The target is a bacterial Rrf2 family transcriptional regulator: MLRFSKKSDYGLIALKHIASQGEDNVVNAREISEKYNLPPDLLAKILQSLSKSGIIKSQFGSGGGYRMAKKPSEVTLKEIVQSIDGPVHLVGCSREDTDCSIEPQCTIKQMLLNVEQKLEAFFSTITLKDI

The starting binder is a nanobody, numbered sequentially rather than by an antibody scheme: QVQLQESGGGVVGPGGSLRLACAFSGRTDSIQSAAWFRQTPGEERDFVAAIEIYAGSTSYGDFVEGRFTITRDNAKNTVNLQMNFLKPEDTADYYCAAKAFDSGGEEKIYWGQGTQVTVSS

In silico complex, binder last:
């Protein structure tokens, strides 16, 4: 089965909500967690990842919360998913994998890397505004 | 879970400068934004400046009038307030604050103990 991770699903939900508030309005983590019934500890990690990646930003104060750091049309699905789950990998013996001795799998490694690049390119064509 | 320690307060003449520092410790990677507030005896804390830790966006209280600059140093886990052209009205206790997630995912505001700034007339 091919699907987004639970973290990525929740991140997309949170981002759509934040973006729907417009550029001048903020929304706090509790509001998002309560509205969409998201686990608070998981949402906190998601919001931290999105903030570190520059997709959202936090505002201090009594009217504080989160807002978009970029326009929704400038935020790609690739950026969102990479911020939360990291890069797409189809090859088990990637640059970080120590179990890359299987000859048949090594023979097709370049083809699978090419597919990875095409998937990433496709994700780069989809923006938060399109969702 | 986040601890804040201010430093750099002191006595300065009118028109002088001071640089305040706020050092973070503990769960510093959970910090989303930081701010400075000030308080005179018998009054509520006034907003001075804020900075978003990752985006770097800043905001200032109206009374700052371009005289103060908030910056961050992520390598040192500090947020600094450069205060120039100080006036007697700037005499106050200055508090650092941070908005961060606790271990349960709840957003909390953590405060330092304060540092005194005195601008002698």
């Amino acid at each position: 089965m091919l699907r987004f991770s639970k973290k990525s699903d929740y991140g997309l939900i949170a981002l759509k909500h934040i973006a729907s508030q417009g550029e001048d309005n903020v929304v706090n983590a509790r509001e998002i967690s309560e509205k969409y019934n998201l686990p608070p500890d998981l949402l906190a990690k998601i919001l931290q990842s999105l903030s570190k990646s520059g997709i959202i930003k936090s505002q201090f104060g009594s009217g504080g919360g989160y807002r978009m750091a970029k326009k929704p049309s400038e935020v790609t699905l690739k950026e969102i998913v990479q911020s939360i789950d990291g890069p797409v990998h189809l090859v088990g013996c990637s640059r970080e994998d120590t179990d890359c001795s299987i000859e048949p799998q090594c023979t097709i490694k370049q083809m699978l890397l090419n597919v990875e690049q095409k998937l990433e390119a496709f994700f780069s064509t989809i923006t938060l505004k399109d969702i | 879970q986040v601890q804040l320690q201010e430093s750099g307060g002191g006595v300065v003449g009118p028109g002088g400068s001071l640089r305040l520092a706020c050092a973070f410790s503990g769960r510093t990677d959970s910090i989303q934004s930081a701010a400075w507030f000030r308080q005179t005896p018998g009054e509520e804390r006034d907003f001075v400046a804020a900075i978003e830790i990752y985006a770097g966006s800043t905001s200032y209280g109206d009374f700052v009038e371009g005289r103060f600059t908030i910056t961050r140093d992520n390598a040192k886990n500090t947020v600094n307030l450069q205060m120039n052209f100080l006036k007697p009205e700037d005499t106050a206790d200055y508090y650092c604050a941070a908005k961060a997630f606790d271990s349960g995912g709840e957003e909390k505001i953590y405060w330092g103990q304060g540092t005194q700034v005195t601008v002698s007339s």

The site spans target helices bearing Ala29, Arg30 and several residues from Pro40 to Lys52, strand residues including Lys57, Ser58 and Tyr66, and a loop from Gln59 to Gly64. All structures and binding outcomes here are computed, not measured. Each step makes its replacements in the current lead, the best binder so far.

Binder Phe101, in CDR3, rests against target Ala29, Ala44, Gln48 and Tyr66. Would F101I be expected to raise or lower binding?

Lower it, most likely, so the starting design stays. No reliable pose emerges, but a smaller, branched side chain may cover this patch less well than a flat ring.

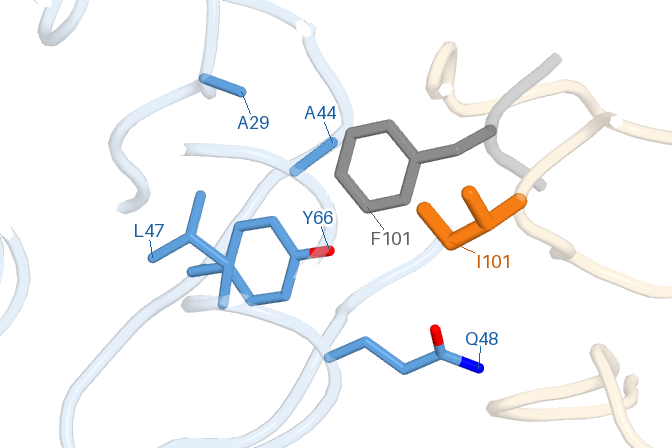
F101I, with the old side chain gray, the new one orange, and target Ala29, Ala44, Leu47, Gln48 and Tyr66 blue. Each close-up shows one of several predicted models, with close polar atoms joined by dashes; the discussion ignores those that don't recur across predictions.

Binder Gly104, in CDR3, grazes target Pro40 and Asp41. Does the G104T variant retain less predicted affinity than the current lead?

No, it retains about the same and is not adopted. Threonine also just brushes these residues. Binder Glu107 gains contacts with target Ala29 and Tyr66, and binder Ile109 with target Phe60, without evident benefit.

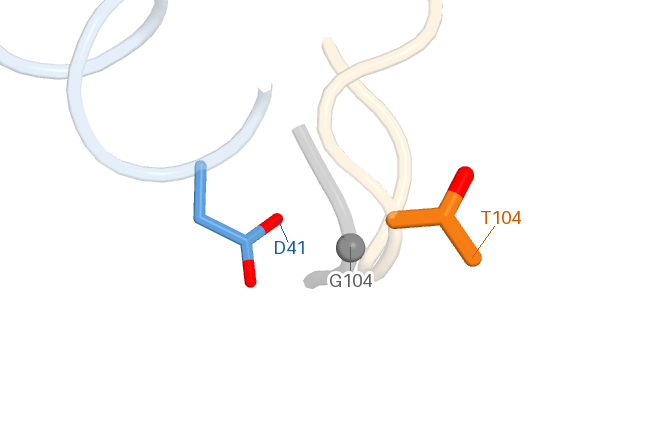
G104T beside target Asp41.

Binder Asp29, in CDR1, skims target Gln48 and Lys52, while binder Glu52, in CDR2, lies against target Lys57 and Ser58. In which direction does D29E/E52D shift predicted affinity?

Upward, and the pair becomes the current lead. Binder Glu29 stays peripheral, while Asp52 keeps its contact with target Lys57 and hydrogen-bonds to the side chain and backbone of target Ser58. Backbone-mediated bonds also join binder Gln32 to target Ser58 and binder Glu107 to target Ala29. The shorter acid plausibly suits the strand, though this step cannot separate the replacements.

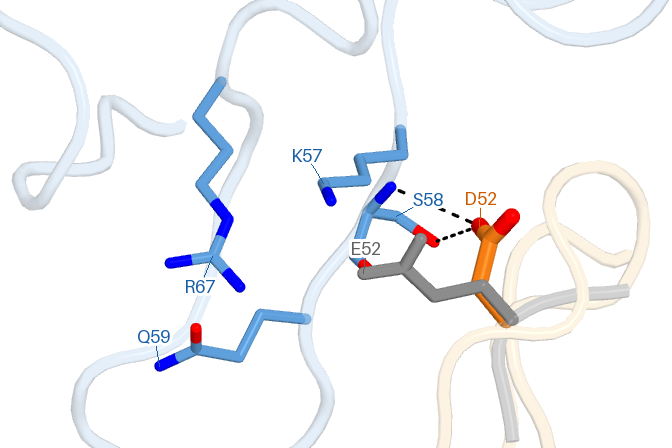
E52D with target Lys57, Ser58, Gln59 and Arg67.

Binder Gly104 still sits at the fringe of target Pro40 and Asp41. Does G104S give better predicted affinity than the current lead has?

No, about equal, and glycine stays. Serine hardly reaches the target either, which suggests that small side chains matter little here.

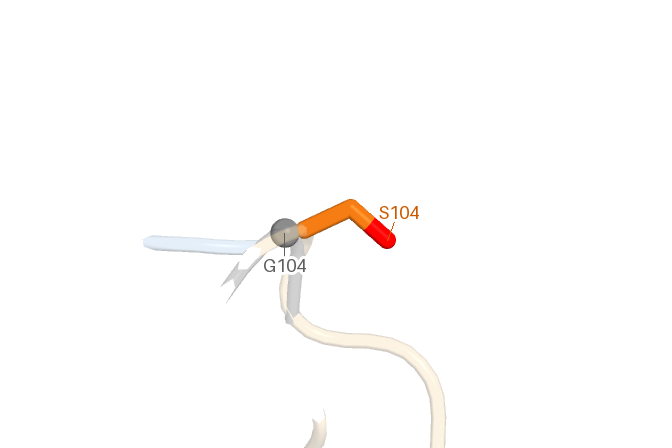
G104S, with no target residue near enough to draw.

Binder Tyr54, in CDR2, leans on target Ser51 and Lys52. Binder Glu107, in CDR3, touches target Ala29 and hydrogen-bonds to its backbone and to target Tyr66. Is the predicted effect of Y54V/E107G on affinity positive, negative or null?

Strongly negative, with no dependable pose. Losing the ring's packing, the acid's hydrogen bonds or both could be responsible.

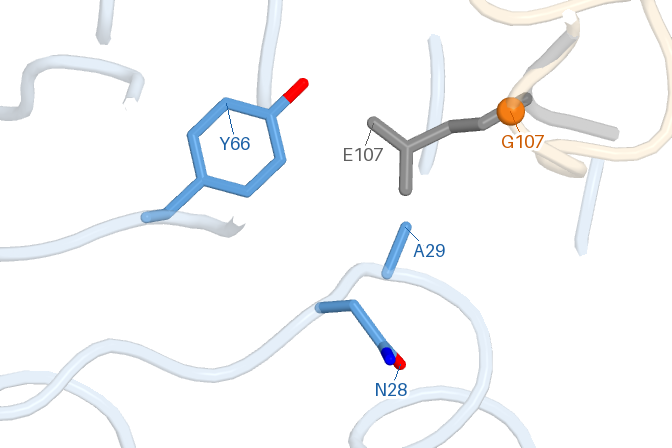
E107G laid onto the earlier design's pose, with target Asn28, Ala29 and Tyr66.

Binder Asp52 contacts target Lys57 and bonds to Ser58, while binder Gly104 grazes target Pro40 and Asp41. Is D52E/G104S expected to strengthen binding?

No, predicted binding gets much weaker, and the pose is uncertain. Since G104S alone is neutral, D52E is the likely cause: its extra methylene may push the carboxylate out of position for target Ser58.

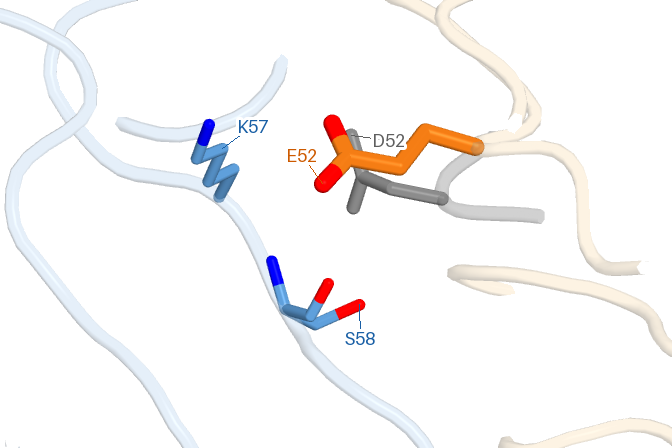
D52E with target Lys57 and Ser58.

Binder Glu106, in CDR3, forms a salt bridge with target Arg30. Would E106Q be expected to raise or lower binding?

Neither, most likely, and the current lead stands. Glutamine only brushes target Pro40, and the bridge disappears along with the bond from binder Glu107 to target Tyr66. The charge pair may contribute little, as is common where water competes.

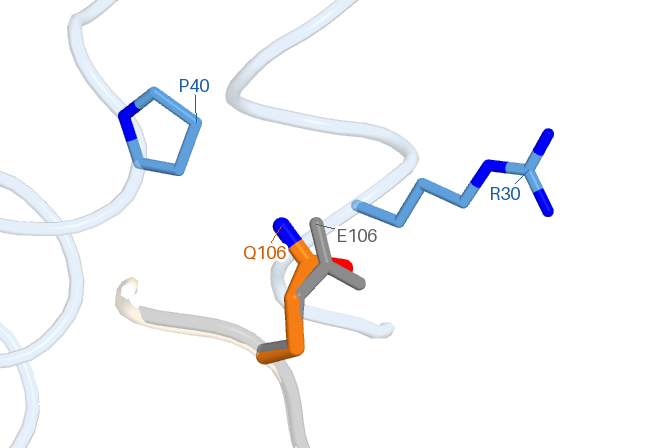
E106Q with target Arg30 and Pro40.

Binder Ala34, in CDR1, scarcely reaches target Phe60, and binder Asp52 engages target Lys57 and Ser58. Does the A34I/D52W variant retain less predicted affinity than the current lead?

Yes, far less, and it cannot be placed with confidence. Both replacements add bulk and tryptophan removes the carboxylate, so crowding or lost hydrogen bonds could explain it.

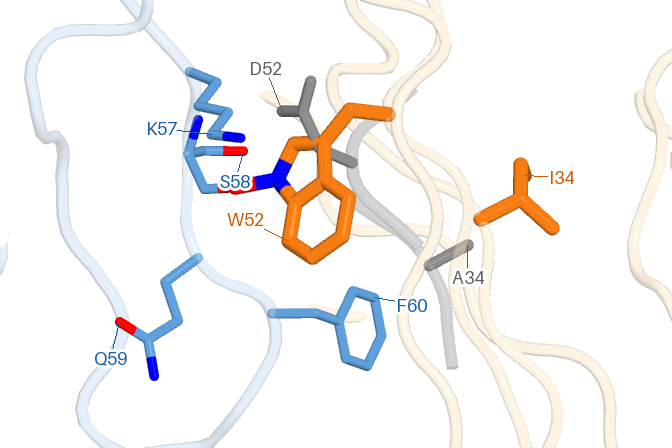
A34I/D52W with target Lys57, Ser58, Gln59 and Phe60.

Binder Gln32, in CDR1, hydrogen-bonds to target Ser51 and Tyr66 and, through its backbone, to target Ser58. Binder Ala34 skims target Phe60. Which way does Q32F/A34V shift predicted affinity?

Sharply downward, leaving no trustworthy pose. Phenylalanine cannot make glutamine's side-chain bonds, and valine may crowd its neighbours, but neither change is tested alone.

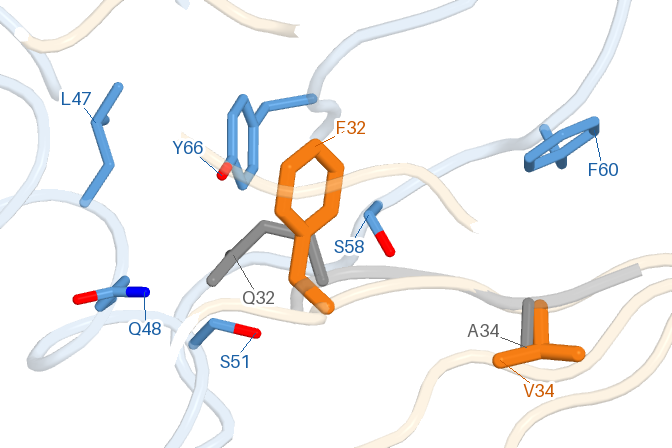
Q32F/A34V with target Leu47, Gln48, Ser51, Ser58, Phe60 and Tyr66.

Binder Ala50, in CDR2, lightly touches target Phe60, as binder Gly104 does target Pro40 and Asp41. Does A50Y/G104L give better predicted affinity?

No, far poorer, and the complex is not reliably modelled. Position 104 tolerates serine and threonine, so suspicion falls on a large ring crowding target Phe60, although leucine is not cleared.

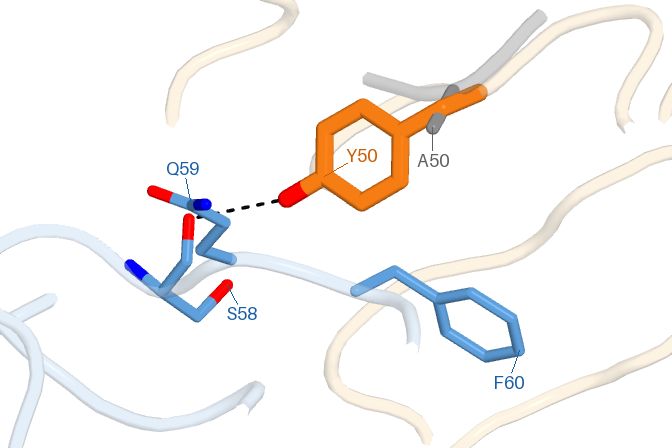
A50Y with target Ser58, Gln59 and Phe60.

Binder Ala55, in CDR2, only just reaches target Lys57. Is the predicted effect of A55V on affinity positive, negative or null?

Positive, and A55V joins the current lead. Valine nestles against target Lys57, which also gains a hydrogen bond with binder Ser57. The added methyl groups probably cover the hydrocarbon stretch of the lysine.

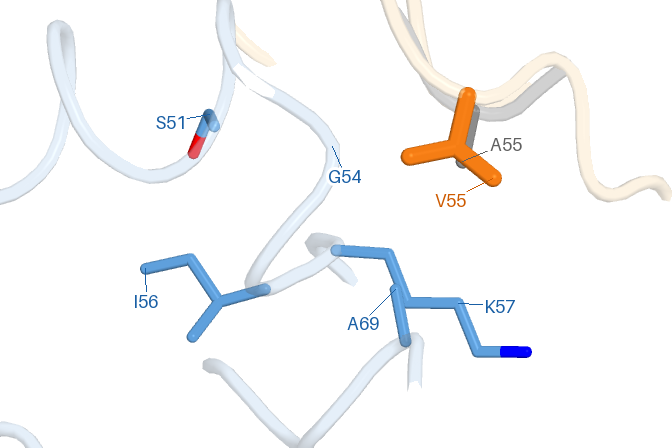
A55V with target Ser51, Gly54, Ile56, Lys57 and Ala69.

Binder Gln32 bonds to target Ser51, Ser58 and Tyr66, and binder Ala50 now sits against target Phe60. Is Q32T/A50V expected to strengthen binding?

No, predicted binding gets much weaker, with no convincing pose. Threonine may be too short to reach glutamine's partners, or valine too bulky beside the target ring.

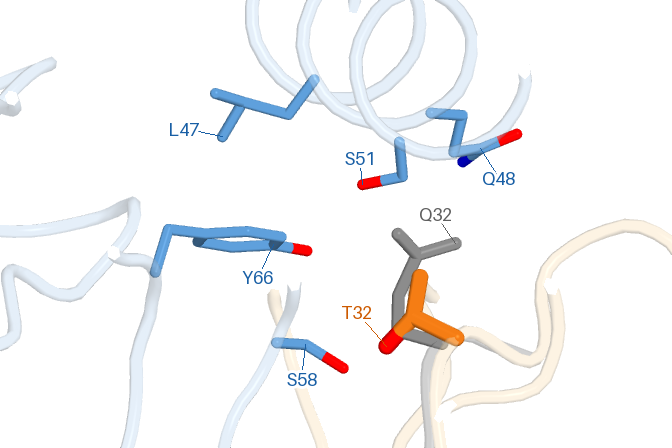
Q32T with target Leu47, Gln48, Ser51, Ser58 and Tyr66.

Binder Ser33, in CDR1, contacts target Phe60, while binder Phe101 covers target Ala29, Ala44, Leu47, Gln48 and Tyr66. Would S33I/F101W be expected to raise or lower binding?

Lower it greatly, most likely. The pose is too uncertain to show why, but either larger side chain could overfill a close-fitting site.

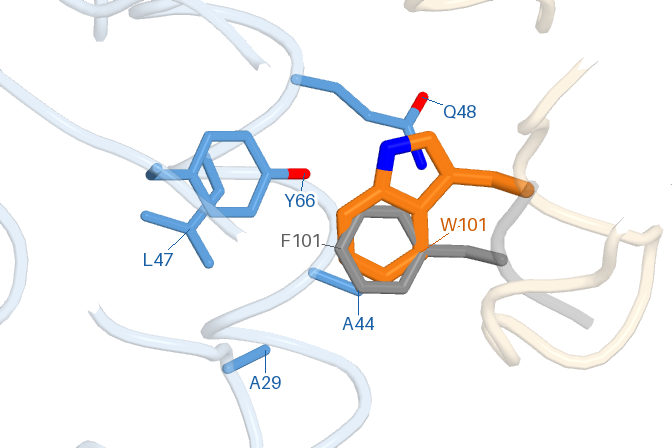
F101W with target Ala29, Ala44, Leu47, Gln48 and Tyr66.

Binder Asp52 still touches target Lys57 and hydrogen-bonds to target Ser58. Does D52W on its own retain less predicted affinity than the current lead?

Yes, far less, again without a reliable pose. Tryptophan is thus damaging even without A34I. Together with the glutamate result, this suggests that the strand favors a short polar partner.

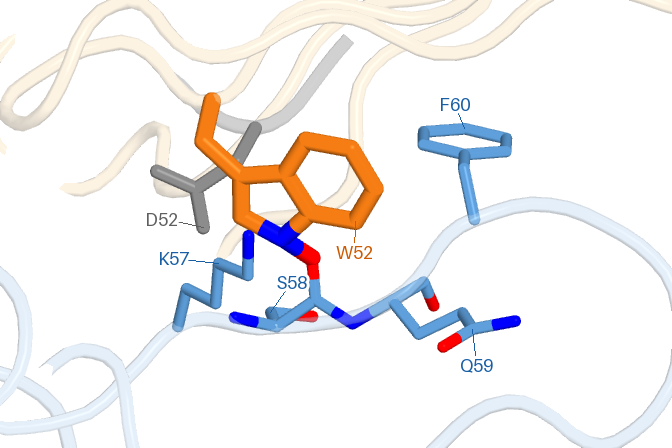
D52W with target Lys57, Ser58, Gln59 and Phe60.

Binder Phe101 lies across the target helices and Tyr66, and binder Ile109, in CDR3, rests on target Phe60. In which direction does F101Y/I109V shift predicted affinity?

Steeply downward. Tyrosine gains a hydrogen bond to target Tyr66 but loses target Leu47, and valine nearly lets go of Phe60. Binder Gln32, Ser57 and Glu107 lose their bonds to target Ser51, Lys57 and Tyr66, respectively. The hydroxyl may disturb this network, or the thinner packing may be to blame.

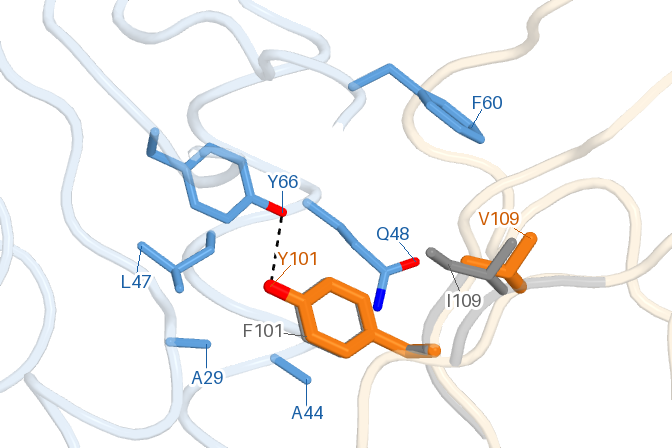
F101Y/I109V with target Ala29, Ala44, Leu47, Gln48, Phe60 and Tyr66.

Binder Ala97, at the base of CDR3, touches target Phe60. Does A97F give better predicted affinity than the current lead has?

No, far poorer. The new ring and binder Phe47 both meet target Phe60, but binder Ser33 loses it, and the bonds from binder Gln32 and Ser57 to target Ser51 and Lys57 vanish. Alanine probably leaves room that the target ring needs to seat properly.

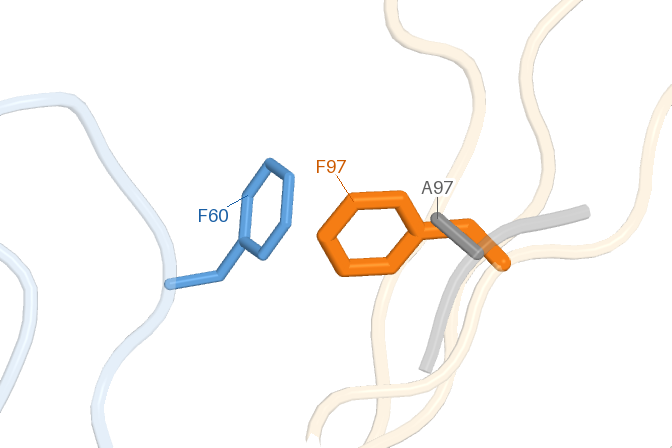
A97F beside target Phe60.

Binder Lys99, in CDR3, lies along target Phe60. Is the predicted effect of K99N on affinity positive, negative or null?

Strongly positive, and this becomes the current lead. Asparagine keeps the contact and hydrogen-bonds to the backbone of target Gly61. Binder Glu107 settles against target Gly63 and Gly64, and binder Ile109 against Gly61. The short amide seems to draw this loop closer, outweighing the loss of binder Gln32's bond to target Ser58, binder Asp52's to that serine's side chain, and binder Ser57's to target Lys57.

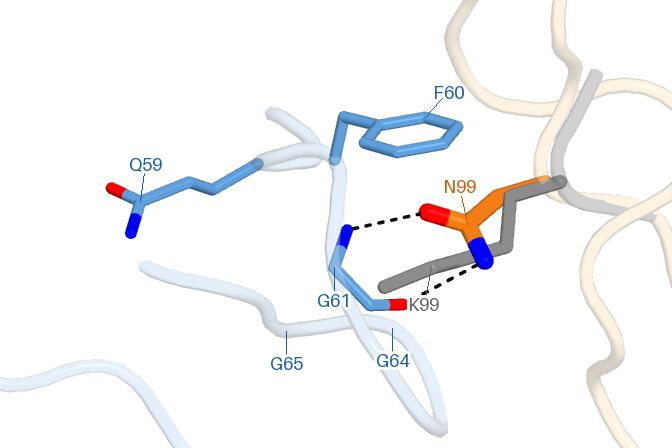
K99N with target Gln59, Phe60, Gly61, Gly64 and Gly65.

Binder Asp52 touches target Lys57 and bonds to the Ser58 backbone, while binder Asn99 touches target Phe60 and bonds to the Gly61 backbone. Is D52E/N99L expected to strengthen binding?

No, predicted binding gets much weaker. Both new side chains pack but lose those backbone bonds, a likely cost that cannot be divided between them. Bonds form elsewhere to target Lys57 and Ser58, while binder Gln32 loses its bond to target Ser51, and binder Phe101 and Glu107 slip off target Leu47 and Gly63.

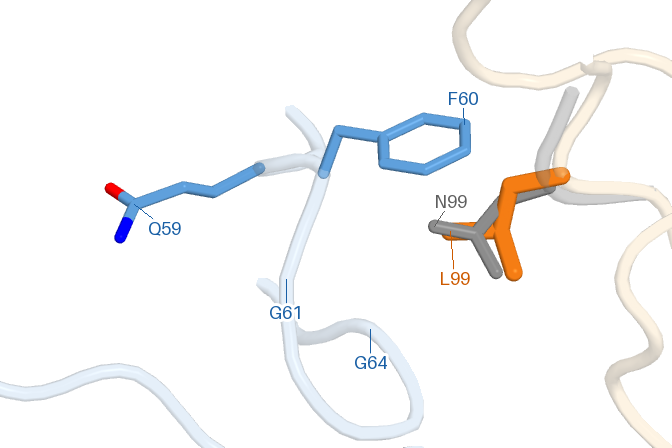
N99L with target Gln59, Phe60, Gly61 and Gly64.

The best design overall carries D29E/E52D/A55V/K99N, has a confidently modelled interface and is predicted to bind far better than the start: QVQLQESGGGVVGPGGSLRLACAFSGRTESIQSAAWFRQTPGEERDFVAAIDIYVGSTSYGDFVEGRFTITRDNAKNTVNLQMNFLKPEDTADYYCAANAFDSGGEEKIYWGQGTQVTVSS

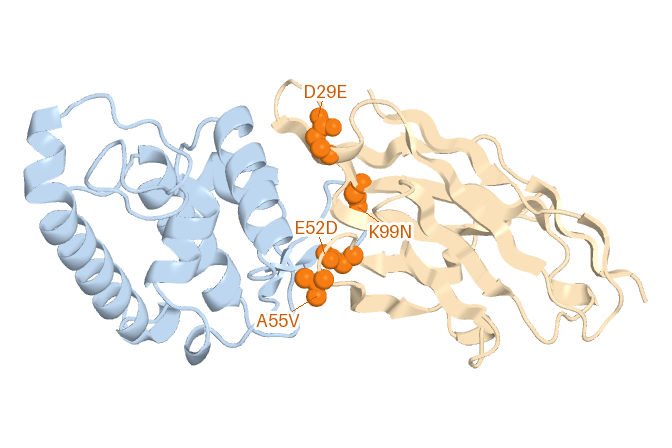
The final complex, with the target pale blue, the binder pale orange and the changed side chains as orange spheres.

The predictions favor a binder that cradles target Phe60 with small residues at 33, 35 and 97, alongside Phe37 and Ile109. They favor short polar side chains facing the target backbone, with binder Asp52 at target Ser58 and binder Asn99 at target Gly61, and a modest hydrophobe, Val55, against target Lys57. Binder Phe101 covers the helical patch, supported by the packing of Tyr54 and the hydrogen bonds of Gln32 and Glu107, though these three are changed only in pairs. Binder positions 104 and 106 tolerate mild changes. The predictions argue against bulk at 97, longer side chains at 52, replacing Phe101, and trading backbone hydrogen bonds for packing alone.